# Tuning a minibinder against a clostridial HIT family protein

The surface this binder covers has two parts: a helical stretch rich in charged and polar side chains, and neighboring loops that offer tyrosines, prolines and an aspartate. It belongs to a HIT family protein from an unclassified Clostridium. All structures and binding effects here come from computer prediction, not experiment.

Target sequence: MDKNCMYCDKGEELRQIMLPVCEIEGFPLYLMKNQTYYGRVVLACDEHIGKIAEMEEKKCSDFFHAVQKTAALMTEVFRPGQVNIGMYADKMSHLHCHITPKYPDGPDWGGIFQMNPQPPVILTDDEYENMIHKIRDAAGIYENAFKSRGDAVC

Starting 63-residue minibinder: MDKIDIRILIRVYLPRNPERLLRILEEAEKTAGPEMRRLIRKVIKATREYKKDPSVDVMAVVE

Modelled complex:
């Protein structure tokens, strides 16, 4: 039996774990509900691609460019000490990238960020919306600057 | 920095790193307008009390 992919389905399974924010260069960006690492997001591939080694070269380049842009965006919004990046496909094969801001006096500085740290830091709905709006606003400013250099979208 | 930002920071930092919460708020206090500065000072005071007594409800100061 094929496992339903939550990134493809975009339904309740995904929404229990993370919230849609926007797209970065056409790749969906999600805010993790567990905010133990303040500002943690996931950038997912726009297609169900299970292995990075099998990605078409242009798509791979585009995805990692979007990862770099997302890390820059998180740095602008949250001003972390560093951004940790991890891709793990053992259980969820749809290509996705955790982009995890880290702070020198924050959790796990100098070590590996935990996939599901406990106890979770859970926000209220309006607090999540506030974070999402800040990310969208910063992404919109960045997108507008990029578009002013001749992007056909605008 | 607005009130919702302060609420988020309390949720993220208060239980695990109240010192980082204080550092963030003290920095924000330097550039805040008068009304926000008063709120930040109240949260700083409540956070210091929380360090002595974890039953203190720091979030109530913002709400």
């Amino acid at each position: 039996m094929d496992k339903n992919c939550m990134y493809c389905d975009k339904g309740e399974e995904l929404r229990q774990i993370m919230l849609p924010v926007c797209e970065i260069e056409g790749f969906p960006l999600y805010l993790m509900k567990n905010q133990t690492y303040y500002g943690r997001v996931v950038l997912a591939c726009d297609e169900h691609i299970g292995k990075i080694a099998e990605m078409e070269e242009k798509k791979c380049s585009d995805f990692f460019h979007a990862v770099q842009k997302t890390a820059a965006l998180m740095t602008e919004v949250f001003r972390p000490g560093q951004v940790n990046i991890g891709m793990y496909a053992d259980k969820m094969s749809h290509l996705h990238c955790h982009i995890t801001p880290k702070y020198p006096d924050g959790p796990d500085w100098g070590g590996i960020f935990q996939m599901n740290p406990q106890p979770p830091v859970i926000l209220t709905d309006d607090e999540y919306e506030n974070m999402i709006h800040k990310i969208r606003d910063a992404a919109g400013i960045y997108e507008n600057a990029f578009k002013s250099r001749g992007d056909a979208v605008c | 920095m607005d009130k919702i930002d302060i609420r988020i920071l309390i949720r993220v930092y208060l239980p695990r790193n109240p010192e980082r919460l204080l550092r963030i708020l003290e920095e924000a206090e330097k550039t805040a307008g008068p009304e926000m500065r008063r709120l930040i000072r109240k949260v700083i005071k409540a956070t210091r009390e929380y360090k002595k007594d974890p039953s203190v409800d720091v979030m109530a100061v913002v709400e």

The binder's first helix lies across the target's helical residues Asp126 to Lys134 and reaches Leu123 and Tyr38 in the loops. Its second helix faces the target's Tyr103 and Asp105. In what follows, positions 2 to 23 are the binder's, and those from 35 upward are the target's.

Each candidate is built from the current lead and compared with it, beginning with the starting design.

## 1. What does I8V + R11K do?

The candidate is predicted to bind worse. In the starting design's first helix, Ile8 nestles against target Tyr38, Leu123, Glu127 and Met131, while Arg11 rests on Leu123 and forms a salt bridge with Glu127. Both replacements are shorter and may not reach as well. The variant cannot be placed reliably, and the two effects cannot be separated.

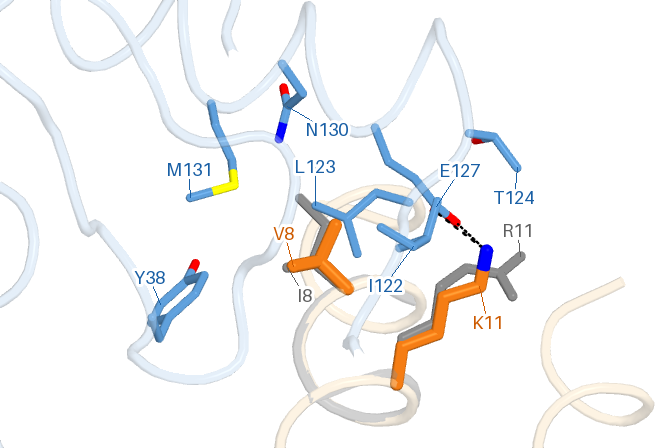
I8V + R11K near target Tyr38, Leu123, Glu127 and Met131, with old side chains gray, new ones orange and target residues blue. These views use one predicted model apiece and draw its polar contacts as dashes; the text follows the consensus of the predictions, so the two can differ.

## 2. Does D2H make a difference?

Predicted affinity is essentially unchanged, and the lead stays. Asp2, in the loop before the first helix, only grazes target Asn130, and histidine finds no lasting partner. Elsewhere, Ile4 picks up target Asp126, while Arg7 loses its hydrogen bond to Thr124 and Leu9 leaves Tyr38.

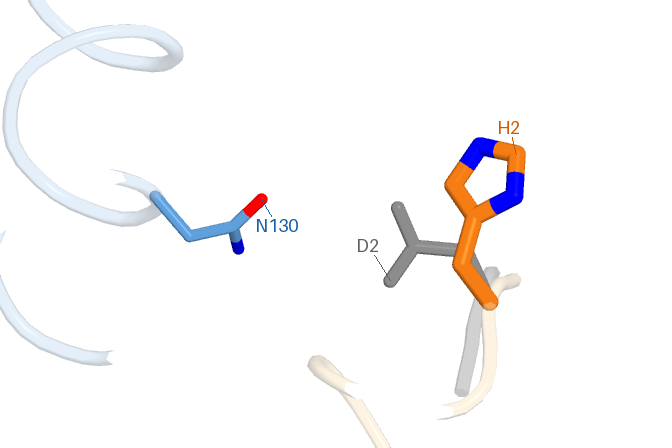
D2H beside target Asn130.

## 3. How does D5A fare?

The modelled interaction gets much weaker, with no dependable pose. From the first helix, Asp5 hydrogen-bonds to target Asn130 and forms a salt bridge with Lys134. Alanine's methyl group can do neither, which suggests that this carboxylate is an important anchor.

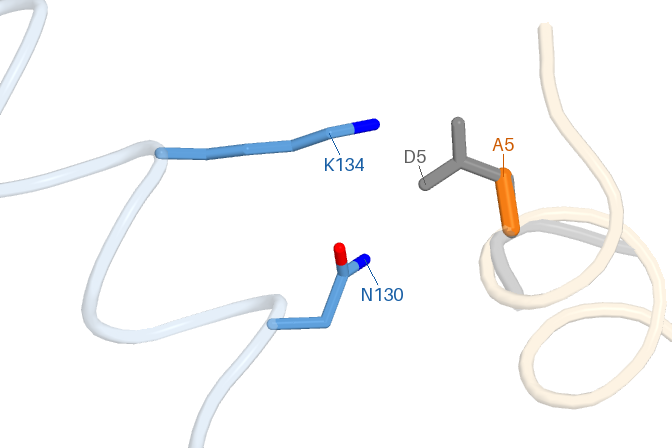
D5A laid onto the earlier design's pose, with target Asn130 and Lys134.

## 4. What happens with R7E?

This candidate underperforms in silico, and its placement is uncertain. Arg7, on the first helix, hydrogen-bonds to target Thr124 and forms salt bridges with Asp126 and Glu127. Glutamate reverses the charge beside those acidic residues, probably turning attraction into repulsion.

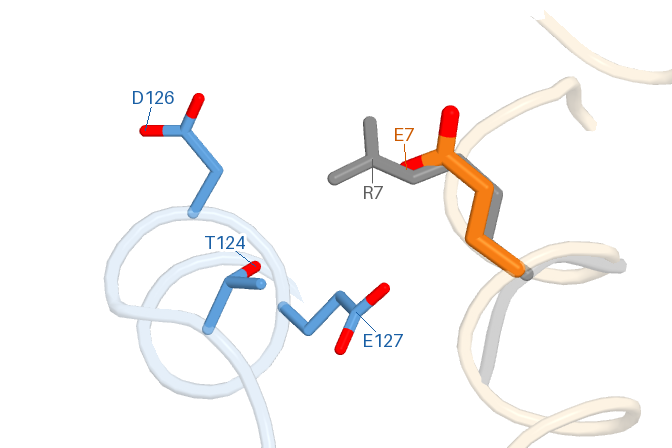
R7E with target Thr124, Asp126 and Glu127.

## 5. Where does Y13I + R20N lead?

Predicted affinity falls sharply. Tyr13, on the first helix, only skims target Tyr38 and Tyr103. Arg20, on the second, lies against Tyr103 and pairs its charge with Asp105. The variant gives up both an aromatic ring and a positive charge, and it settles into no convincing pose. Either loss could be responsible.

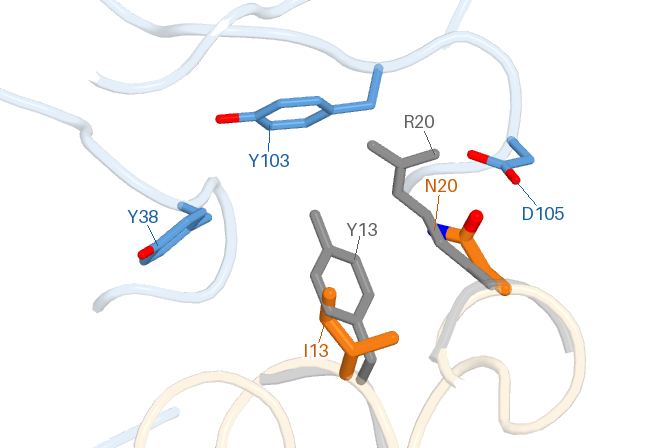
Y13I + R20N laid onto the earlier design's pose, with target Tyr38, Tyr103 and Asp105.

## 6. What is the effect of Y13W?

The candidate is predicted to bind far better and becomes the current lead. Where tyrosine made glancing contact, tryptophan presses against target Tyr103 and Gly106. Its larger, flat ring system plausibly spans a gap to this loop, where glycine's lack of a side chain allows a close approach. Binder Ile8 also gains contact with target Asn130.

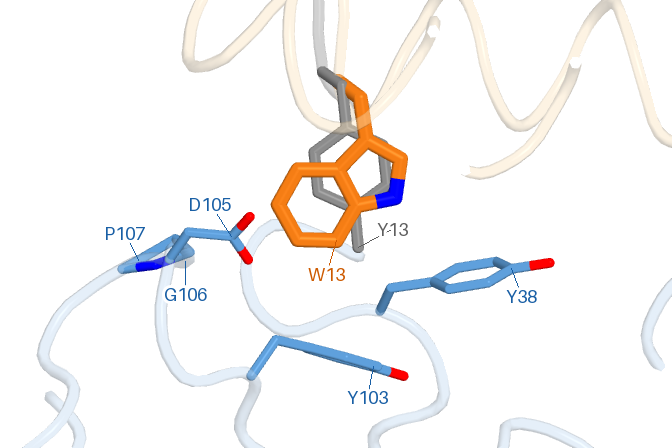
Y13W with target Tyr38, Tyr103, Gly106 and Pro107.

## 7. How does R20Q compare?

It is disfavored by the calculation, so the Trp13 design remains the lead. Glutamine still touches target Asp105, but arginine's salt bridge to it is gone, as is the contact with Tyr103. A shorter, neutral side chain seems to do only part of the job.

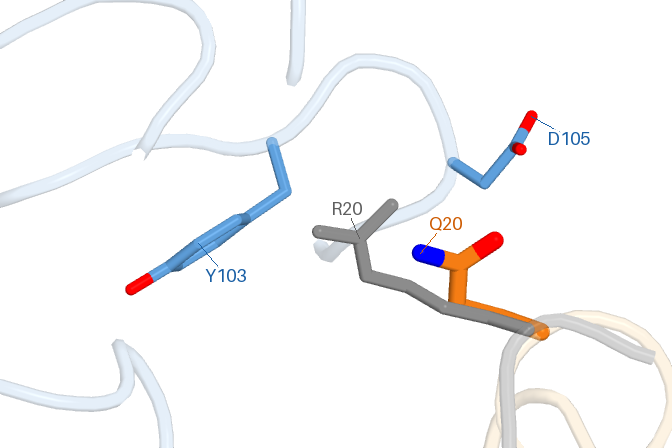
R20Q facing target Tyr103 and Asp105.

## 8. What comes of I4D + R20Y?

This pair underperforms badly in silico and yields no trustworthy pose. Ile4, early in the first helix, leans on target Glu127 and Asn130, so aspartate would bring negative charge to an already acidic area. Tyrosine at position 20 cannot reproduce the salt bridge to target Asp105. Both changes may contribute.

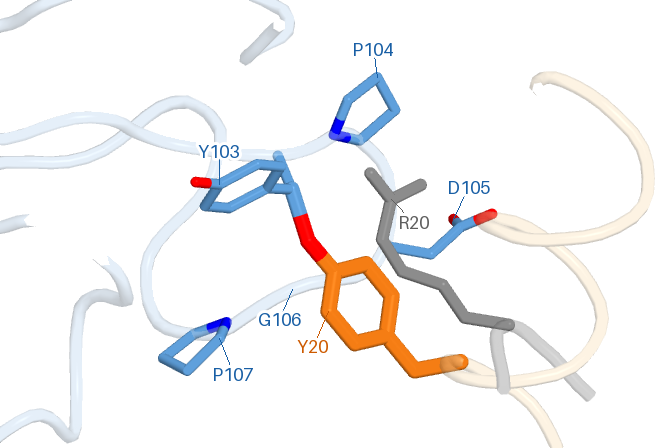
R20Y with the target loop from Tyr103 to Pro107.

## 9. Does I4V + R16K change the prediction?

Hardly: the modelled interaction is about as strong as before, and the substitutions are not kept. Val4 preserves isoleucine's contacts with target Glu127 and Asn130. At the far end of the first helix, Arg16 rests on target Pro107 and hydrogen-bonds to the Pro119 backbone, whereas lysine merely brushes Thr36 and Pro107. Those arginine contacts appear dispensable, unless valine offsets their loss.

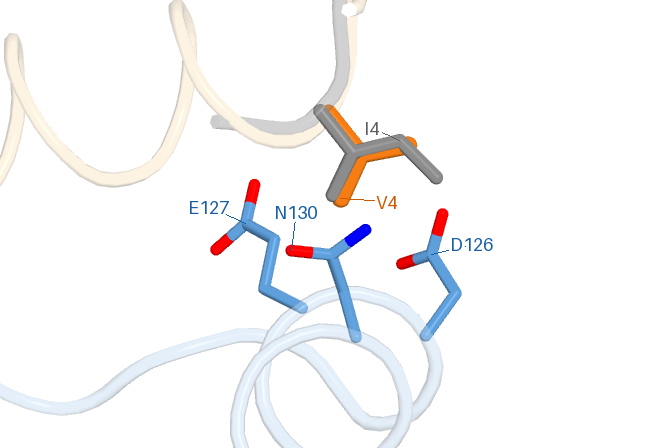
I4V beside target Asp126, Glu127 and Asn130.

## 10. What about D2N + I4L?

Predicted affinity rises, and this becomes the current lead, with Trp13 retained. Asn2 hydrogen-bonds to target Asn130, as Asp2 does in the previous lead. Leu4 keeps contact with Asn130 but trades Glu127 for Asp126. Nearby, Asp5 gains a hydrogen bond to Asn130 and Ile8 gains contact with Leu123, although Arg7 loses its salt bridge to Asp126.

Removing a negative charge near an acidic surface could help, as could leucine's different branching and greater preference for helices. Neither substitution is tested alone, so the credit belongs to the pair.

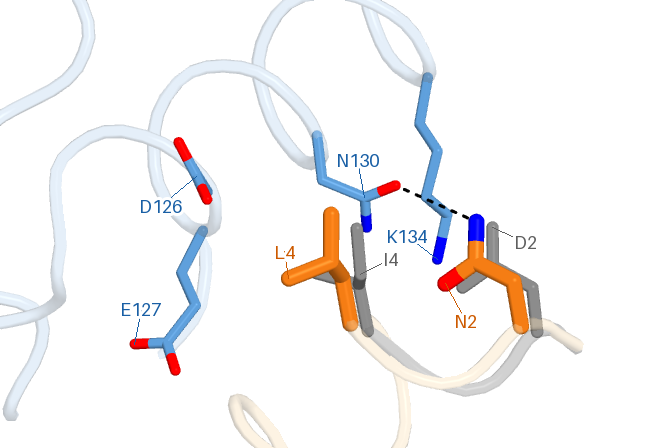
D2N + I4L with target Asp126, Glu127, Asn130 and Lys134.

## 11. How does V12L turn out?

The candidate is predicted to bind much worse. Valine and leucine both sit against target Tyr38 from the first helix, but with leucine, Leu9 loses Tyr38 and Ile8 loses Asn130. The extra bulk may keep the helix from seating closely.

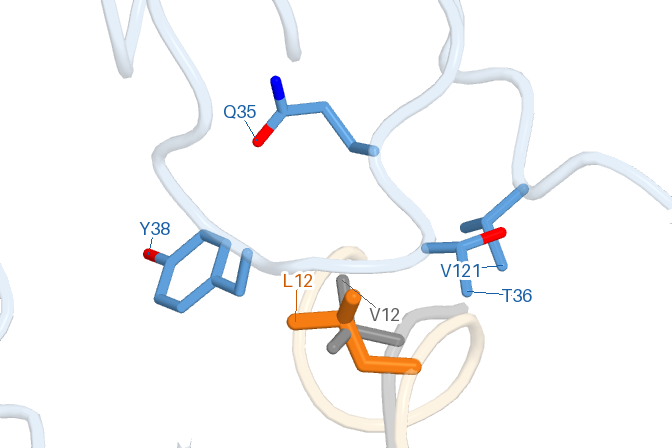
V12L with target Gln35, Thr36, Tyr38 and Val121.

## 12. What does R7K + R20Q do?

The modelled interaction weakens. Lysine keeps the charge at position 7, yet scarcely reaches target Glu127, the partner in arginine's salt bridge. Gln20 again touches Asp105 without a salt bridge and misses Tyr103. Binder Asn17, in the loop between the helices, loses a hydrogen bond to Asp105, and Ile8 leaves Asn130. Since R20Q alone hurt the previous lead, lysine's share is unclear.

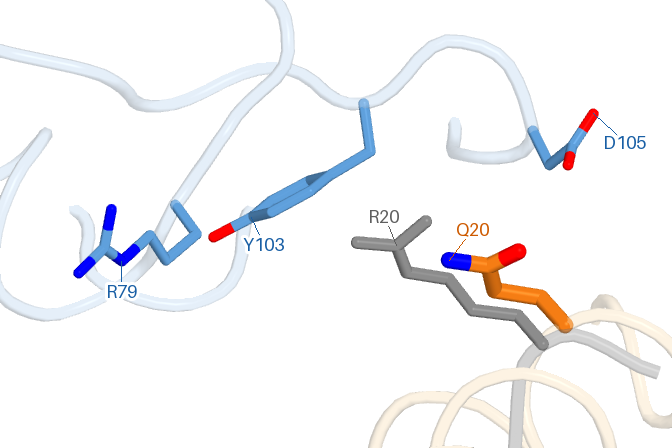
R20Q with target Arg79, Tyr103 and Asp105.

## 13. How does V12I + W13F perform?

The calculation strongly disfavors it. Ile12 stays on target Tyr38, and Phe13 touches Tyr38 and Tyr103 but lacks tryptophan's contact with Gly106. Arg20 gains a hydrogen bond to the target's Pro104 backbone, while Ile8 loses Asn130, Arg16 loses Pro107 and Asn17 loses a hydrogen bond to Asp105. Crowding at position 12 and a smaller ring at 13 would each fit the earlier results.

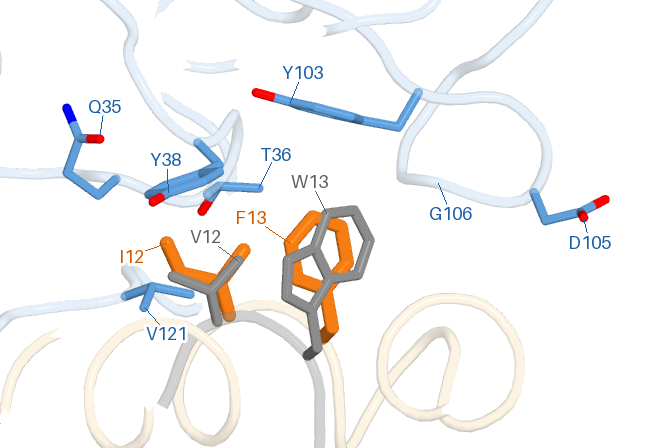
V12I + W13F with target Tyr38, Tyr103, Gly106 and Val121.

## 14. What does R20Q alone do in the current lead?

Predicted affinity falls. Glutamine keeps some contact with target Asp105 but gives up the salt bridge and Tyr103, and Asn17 loses a hydrogen bond to Asp105. Arginine may therefore support its neighbor's interaction as well as its own. The same pattern in two backgrounds strengthens the case for its length and charge.

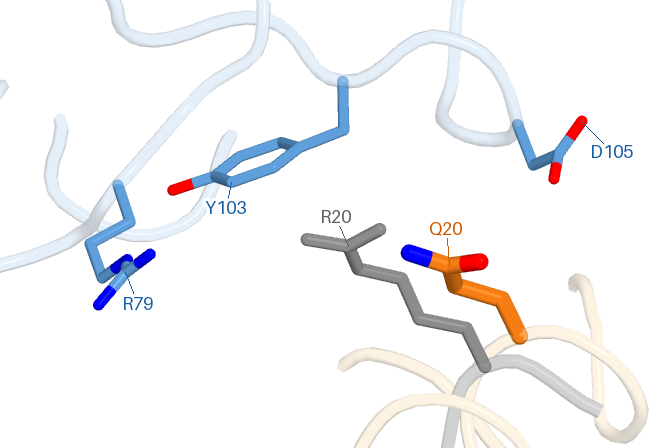
R20Q near target Arg79, Tyr103 and Asp105.

## 15. What follows from D5S + R7S?

The candidate underperforms in silico. Ser5 has no stable partner in place of target Asn130 and Lys134, and Ser7 only grazes Glu127. The binder also shifts: Asn2 leaves Asn130 for target Pro80 and Gly81, and Leu4 moves from Asp126 and Asn130 to Tyr38. The two charged residues together probably help hold the first helix in position.

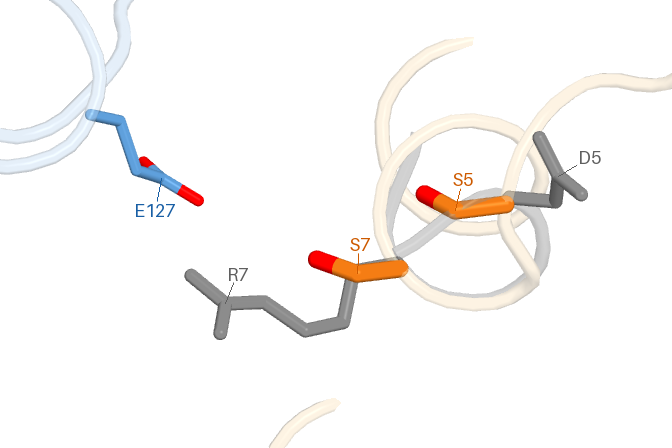
D5S + R7S with target Glu127, showing the old binder laid onto the new pose.

## 16. What is the result of R11S + R23F?

The modelled interaction becomes far weaker, and no reliable pose emerges. Serine is too short to copy Arg11's contact with target Leu123 and has no charge to offer Glu127. Phenylalanine cannot replace the salt bridge from Arg23, on the second helix, to target Asp105. Which loss matters more is unresolved.

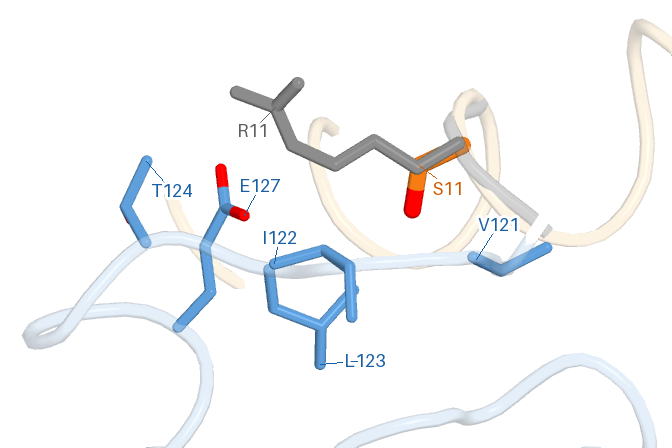
R11S laid onto the earlier design's pose, with target Val121 to Thr124 and Glu127.

## 17. How does R7A + R23Y fare?

Predicted affinity drops steeply. Ala7 makes only faint contact with target Glu127, and Tyr23 has no consistent partner, so the salt bridges to Glu127 and Asp105 from these positions disappear. Asn17 also loses a hydrogen bond to Asp105, and Arg20 slips off Tyr103. Removing positive charge from both helices likely loosens both ends of the interface.

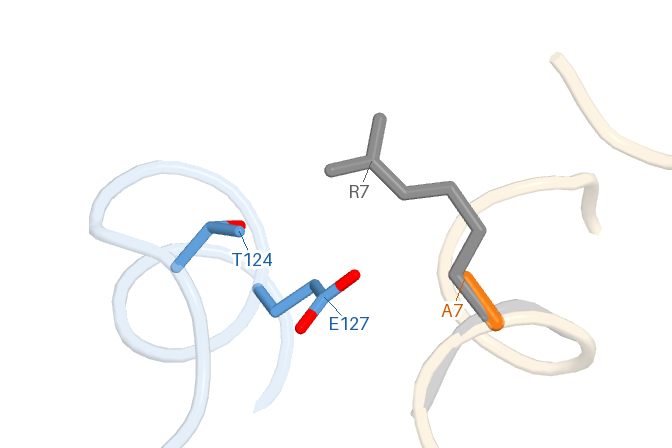
R7A with target Thr124 and Glu127.

## What does this target want from a binder?

The best design is candidate 10, which carries D2N + I4L + Y13W. It is predicted to bind far better than the starting design, with a confidently modelled interface.

Final sequence: MNKLDIRILIRVWLPRNPERLLRILEEAEKTAGPEMRRLIRKVIKATREYKKDPSVDVMAVVE

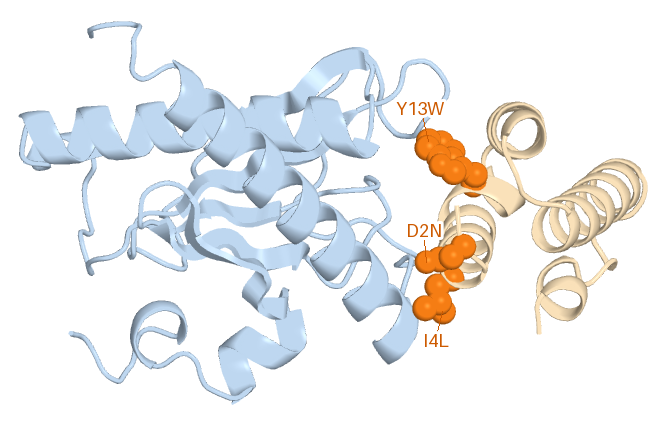
The whole final complex, with the target pale blue, the binder pale orange and the side chains changed by D2N + I4L + Y13W as orange spheres.

The predictions favor a closely fitted hydrophobic center on the binder's first helix. Ile8 sits among target Tyr38, Leu123 and Met131, with Leu9 and a compact Val12 against Tyr38. Tryptophan at position 13, reaching Tyr103 and Gly106, gives the clearest gain from a single substitution.

Around that center, they favor complementary charges: Asp5 for target Lys134 and Asn130, Arg7 and Arg11 for Glu127, and Arg20 and Arg23 for Asp105, where Asn17 adds hydrogen bonds. Positions 5, 7 and 20 have support from single substitutions, whereas 8, 11 and 23 are changed only in pairs. Near the N-terminus, Asn2 with Leu4 is the preferred combination, though positions 2, 4 and 16 tolerate some variation.

The calculations argue against extra bulk at position 12, a smaller side chain at 13, negative charge facing Asp126 and Glu127, and neutral replacements for the residues that form salt bridges.